Biochemist: The target is a bacterial RNase H type-1 domain-containing protein.

Target sequence: MNELELYVDGASKGNPGPAGVGVVICRGKETVKNISSYIGKNTNNAAEYTALIYALEEALALKADKLKIYTDSELVYRQIRQEYKVKNPVIAGLYARARRLMQAFRDVSVVYIPRGENRGADKLANLAVKNALGPAGLVR

Starting minibinder: MTFRGKYGISESDMTPDELSFLMRTILGMMRKMREAGVATEEDERDYAQLKEDHRAHLAARAAAQ

This is the structural model for those sequences.
Amino acid sequence: MNELELYVDGASKGNPGPAGVGVVICRGKETVKNISSYIGKNTNNAAEYTALIYALEEALALKADKLKIYTDSELVYRQIRQEYKVKNPVIAGLYARARRLMQAFRDVSVVYIPRGENRGADKLANLAVKNALGPAGLVR
Amino acid sequence: MTFRGKYGISESDMTPDELSFLMRTILGMMRKMREAGVATEEDERDYAQLKEDHRAHLAARAAAQ
């Protein structure tokens, strides 16, 4: 069984603003993949959902069977667990696709964690924004 | 609009930039699913339709500029 742990985080400078995605993928104690990707101007919540989607896409490429997904976004956690309704139309679209992606795996669980326990993904998301803005804060 | 029928979302509730972002993100994801061999017949129909919708969206944006 190929089991992966996925740490996901989105960041933006403003809401909306320049946004980035950070993903850390682990197998046991070993980090097997990092993702740091600029996604253009977006809200914080859109960045959080896009991080989840990118993590799920990579898990497909790695042929994972079982996923444990860690997020510091209560909204993503509650919505994926169907405890909160999804009303924003952009988020509803991303949510529906994340749910479809999750169906491709034998077993998927989502765990809500404190931000201090998600520092790797947070750093990658912010790095993506910083790199896109450059030294003087200009978008490249 | 066909996008609404598949995802329960009205295009009129989104800005053109929001819709562009969402369409690109979904298309990219659907391509990854096809490459991984996990796309169903329904996914293939949805992909074909979304490609058409995206083309129409881009054309409408160009005409509005």

Structural biologist: All the structures and binding effects here are computed predictions, with nothing measured at the bench.

Biochemist: What does I26T do in the binder's second helix?

Structural biologist: It is predicted to strengthen binding. Isoleucine rests against the target's R97, and threonine keeps that contact while adding a hydrogen bond, so a small polar side chain may suit the arginine better. Nearby, binder F3 replaces Y7 against R97, and binder T25 reaches target I53, while binder M29 stops packing against target I53 and E57. This variant becomes the current lead.

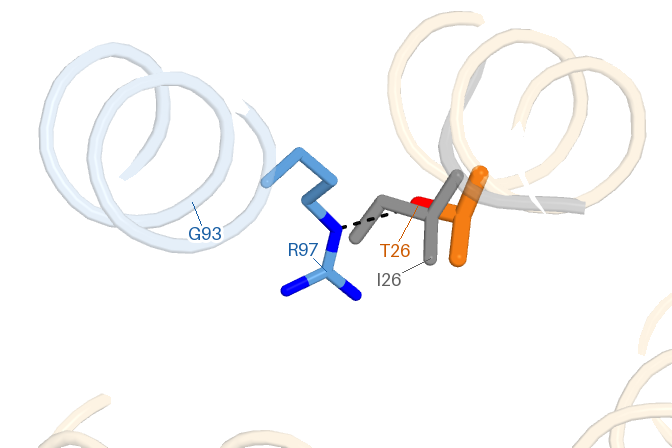
I26T beside target G93 and R97, with the old side chain in gray, the new one in orange and target residues in blue. Each close-up shows one of several predicted models, with close polar atoms joined by dashes; some don't hold up in repeat predictions, and the text doesn't count them.

Biochemist: Further along that helix, what about M33E?

Structural biologist: Computed binding goes down sharply. Methionine lies against target R100 and L101, whereas with glutamate the binder cannot be placed reliably. The likely cost is putting a charge where a nonpolar chain covers leucine, even with an arginine nearby.

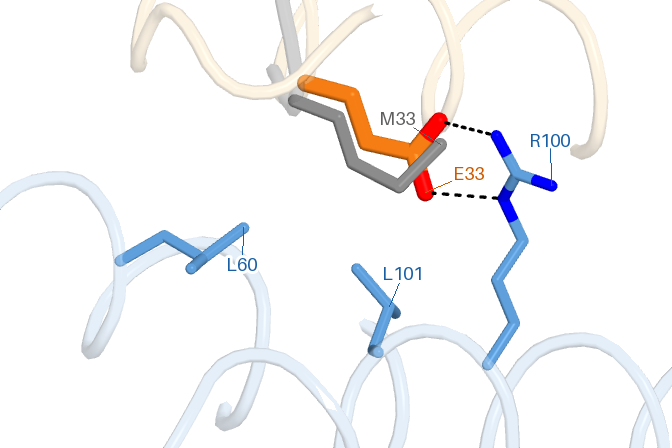
M33E, shown with target L60, R100 and L101.

Biochemist: And M33Q at the same position?

Structural biologist: That is also a large predicted loss, again with no dependable binding geometry. Glutamine is neutral, so charge alone cannot explain both results. The patch at target R100 and L101 seems to need methionine's hydrophobic character, and M33 stays.

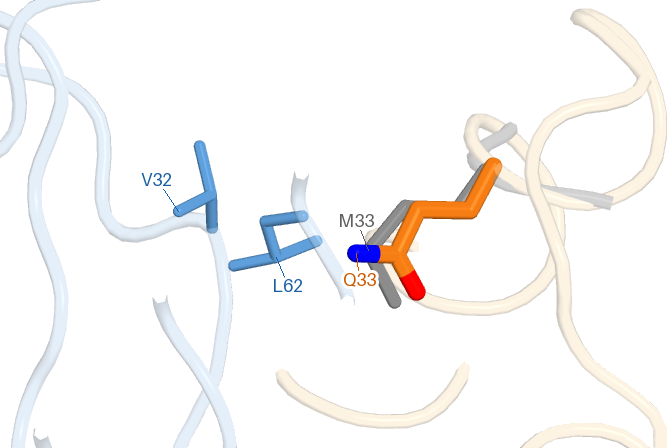
M33Q, with the old binder superimposed on the new pose and target V32 and L62 drawn.

Biochemist: How does F3D, in the first helix, fare?

Structural biologist: It is predicted to be tolerated, ranking about level with the current lead. Phenylalanine leans on target R97, while aspartate finds no lasting partner. That ring contact appears dispensable, but removing it brings no benefit, so the change is not kept.

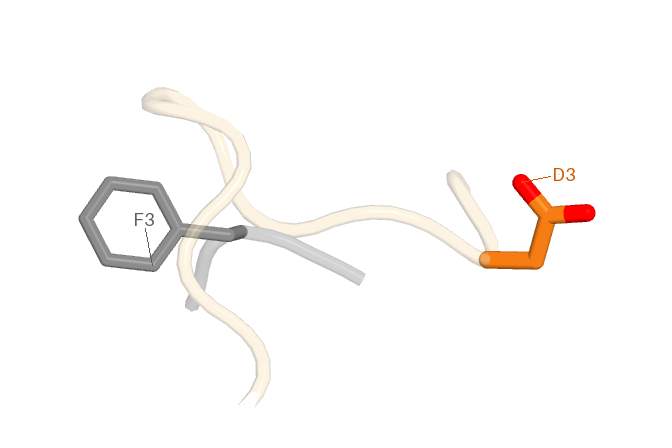
F3D, with the old binder overlaid on the new pose and no target residue near enough to draw.

Biochemist: What happens with M29S in the second helix?

Structural biologist: Computed binding goes up. Methionine sits against target R97 and L101 and has a backbone hydrogen bond with target E57. Serine retains that bond, gives up the contact with L101 and hydrogen-bonds to R97. Meanwhile, R97 loses its hydrogen bond to binder T26 and its contact with binder F3. Position 29 may simply be a better place from which to offer the arginine a hydroxyl. The current lead is now I26T/M29S.

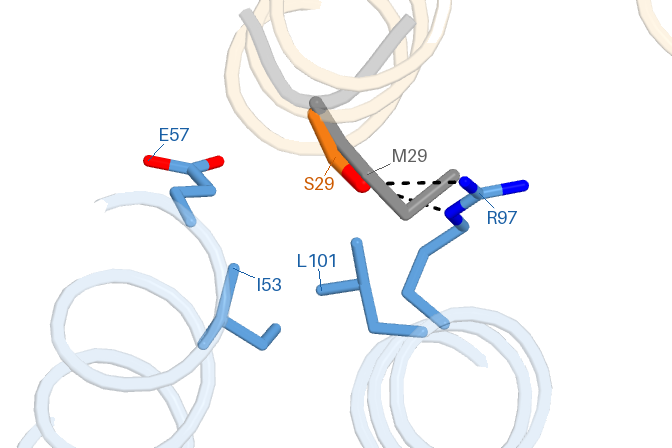
M29S among target I53, E57, R97 and L101.

Biochemist: Does Y7I in the first helix make a difference?

Structural biologist: Predicted binding is essentially unchanged. In the current lead the tyrosine touches target A96, and isoleucine does likewise. Alanine's small nonpolar surface apparently needs neither a ring nor a hydroxyl opposite it. The binder keeps Y7.

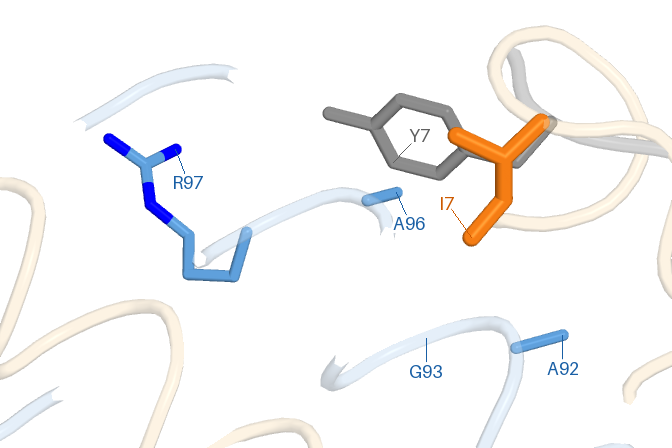
Y7I facing target A92, G93, A96 and R97.

Biochemist: What about K32R in the second helix?

Structural biologist: It ranks about the same and is not carried forward. Lysine lies alongside target E57. Arginine preserves that packing and adds salt bridges to target E57 and E58. The charges match, but pairing them means giving up interactions with water, which could cancel the benefit.

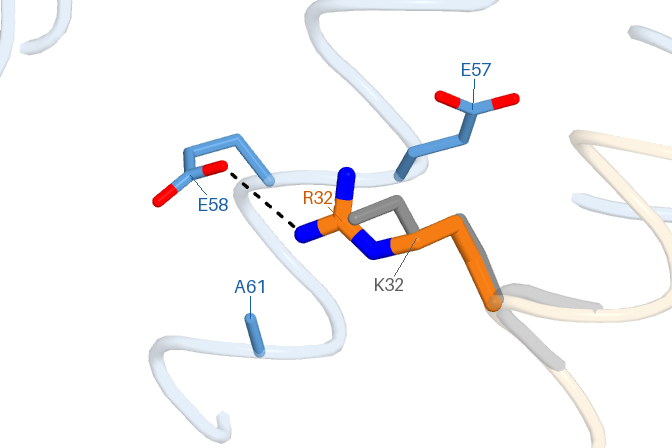
K32R near target E57, E58 and A61.

Biochemist: Back in the first helix, how does R4F compare?

Structural biologist: It gives a predicted gain. Arginine has no consistent contact with the target, and phenylalanine only grazes target G93, while binder V38 loses its contact with target L60. These contacts do not explain the gain, though an effect on how the first helix settles is conceivable. The current lead becomes R4F/I26T/M29S.

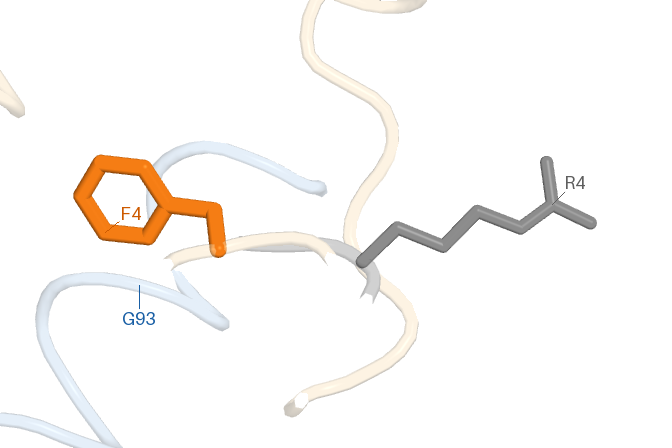
R4F and target G93, with the old binder superimposed on the new pose.

Biochemist: And K6R, in the same helix?

Structural biologist: Computed binding holds steady. Neither lysine nor arginine engages the target persistently, and the positive charge is conserved, so the interface probably sees little difference. K6 remains.

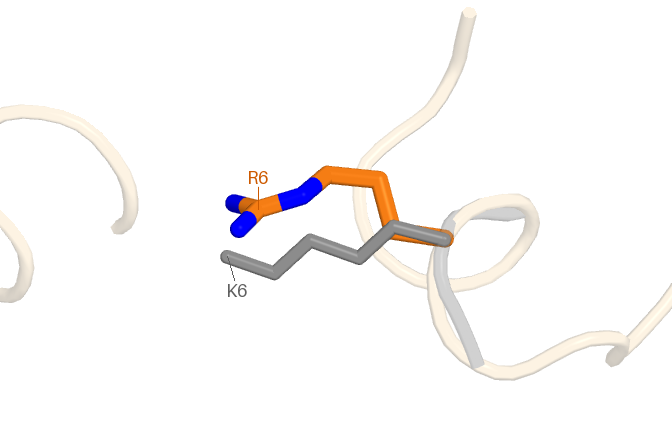
K6R, with no target residue close enough to be shown.

Biochemist: What does F21Y do in the second helix?

Structural biologist: The change is predicted to be tolerated, with no real gain. Phenylalanine nestles against target I39, N42, T50 and L94. Tyrosine keeps the contacts with I39, N42 and T50 and hydrogen-bonds to T50, but no longer meets L94. The polar addition may just offset the lost packing, and the current lead retains F21.

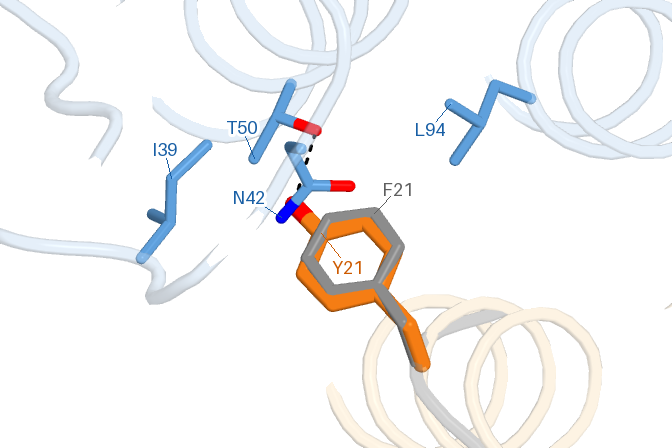
F21Y with target I39, N42, T50 and L94.

Biochemist: How about its neighbor, L22F?

Structural biologist: That is predicted to weaken binding greatly. Leucine fits against G93 and L94 on a target helix, whereas phenylalanine holds only G93. Glycine lets another helix approach closely, and a rigid ring probably fits that tight space poorly. New contacts from binder Y7 to target R97 and from binder V38 to target A104 do not compensate, so L22 stays.

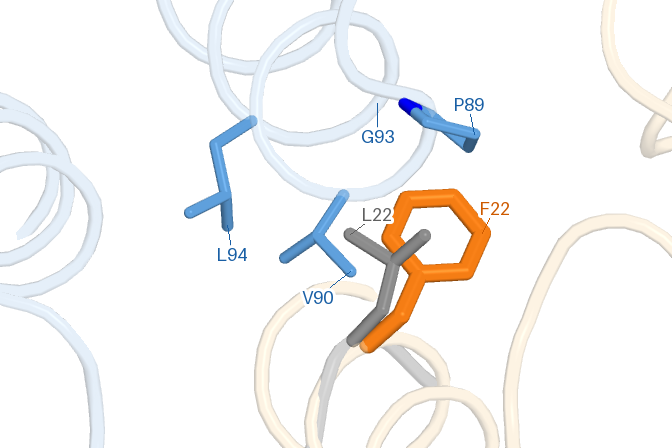
L22F opposite target P89, V90, G93 and L94.

Biochemist: One helical turn along, what comes of T25W?

Structural biologist: This variant ranks worse. Threonine is tucked against target I53 and L94, while tryptophan reaches instead to target I39 and Y54. Binder F21 loses target I39 and T50, and binder T26 loses target R97. There are additions too: binder S29 gains hydrogen bonds with target E57 and R97, the latter through backbone, and binder M33 meets target L60. I infer that the bulky ring pushes the helix into a less favorable fit. T25 is kept.

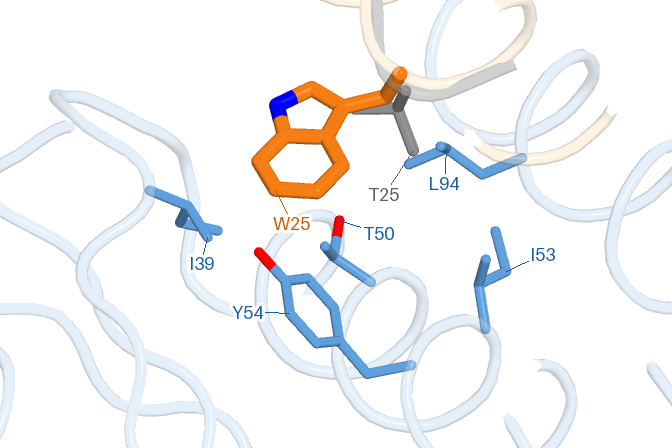
T25W amid target I39, T50, I53, Y54 and L94.

Biochemist: Returning to binder position 21, what about F21N?

Structural biologist: There is little change in computed binding. Asparagine gives up the ring's packing against target I39, N42, T50 and L94 and merely brushes target K41. The contacts don't account for so mild a result. Since tyrosine and asparagine both rank level with phenylalanine, this position seems less demanding than it looks. The current lead is unchanged.

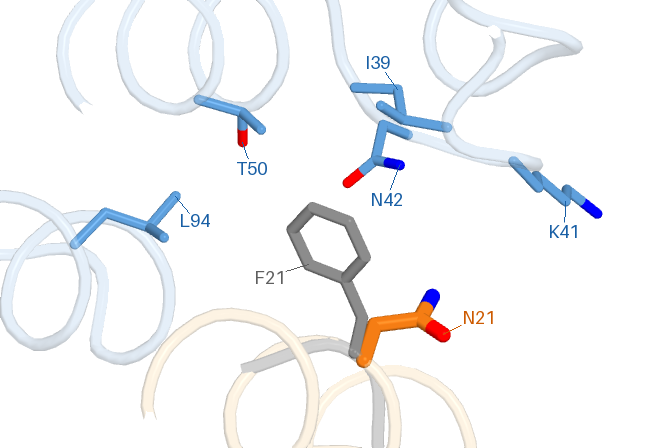
F21N with target I39, K41, N42, T50 and L94.

Biochemist: What does D13E do in the loop between the first two helices?

Structural biologist: It is predicted to be neutral. Aspartate rests on target P89, and the longer glutamate, with the same charge, only skims it. Close packing from this loop position appears to matter little, and the change is not adopted.

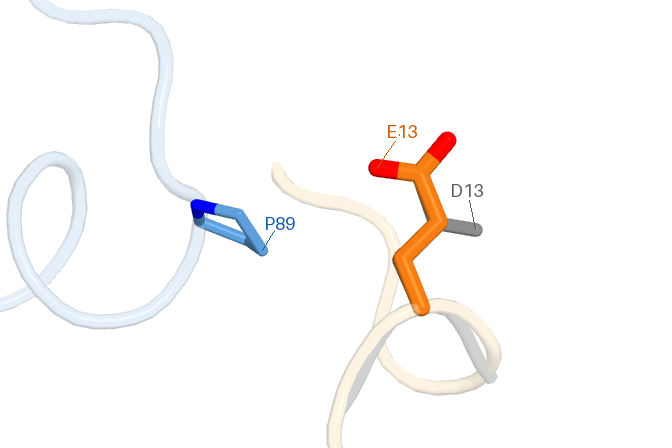
D13E next to target P89.

Biochemist: And D13Q?

Structural biologist: It too ranks level with the current lead. Glutamine makes only glancing contact with target P89, and binder V38 regains target L60. Taken with glutamate, this suggests that neither aspartate's length nor its charge is essential. D13 stays.

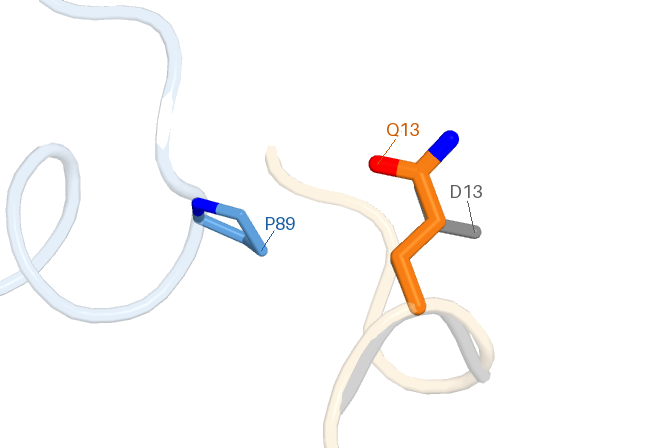
D13Q alongside target P89.

Biochemist: How does K32M in the second helix turn out?

Structural biologist: Predicted binding stays about where it is, so K32 is retained. Methionine lies against target E57 as lysine does, while binder A36 loses touch with target L60. With lysine, arginine and methionine ranking alike, a positive charge here seems optional.

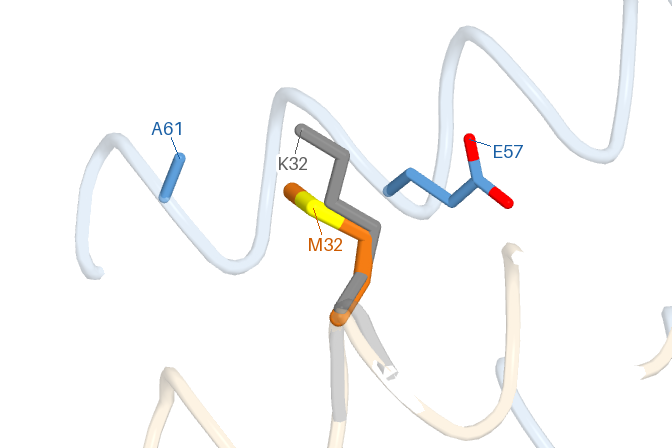
K32M beside target E57 and A61.

Biochemist: Which variant is best overall?

Structural biologist: R4F/I26T/M29S, which ranks far better than the start and has a confidently predicted interface.

Its sequence: MTFFGKYGISESDMTPDELSFLMRTTLGSMRKMREAGVATEEDERDYAQLKEDHRAHLAARAAAQ

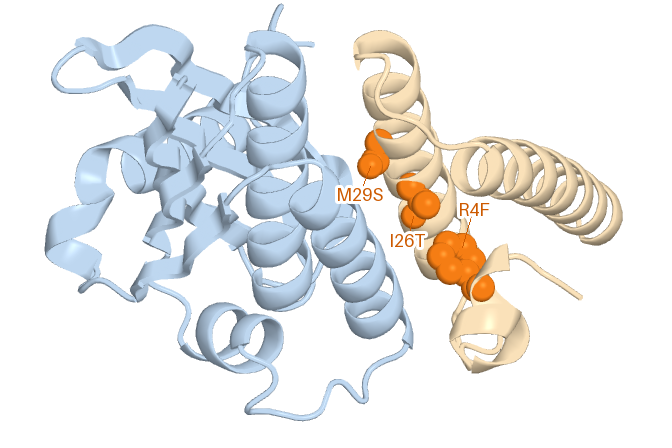
The whole final complex, with the target in pale blue, the binder in pale orange and the side chains changed by R4F/I26T/M29S as orange spheres.

Biochemist: So what does this target want from a binder?

Structural biologist: The predictions favor an interface carried by the binder's second helix, with hydrophobic side chains of the right size. Leucine at 22 fits target G93 and L94, methionine at 33 covers target R100 and L101, and a compact threonine at 25 meets target I53 and L94. Around target R97 they favor small hydroxyl-bearing residues, threonine at 26 and serine at 29, with the serine supplying the hydrogen bond. Phenylalanine is preferred to arginine at binder position 4, for reasons the contacts leave open.

Binder I9, M14 and E18 cover the region of target P89 and V90, and binder D43 forms a salt bridge with target R100, though no variant tests their importance. Binder positions 3, 6, 7, 13, 21 and 32 accept the substitutions tried, and extra polar bonds at 21 or 32 bring no predicted gain. What the predictions disfavor is glutamate or glutamine in place of methionine at 33, and bulky aromatic rings at 22 or 25.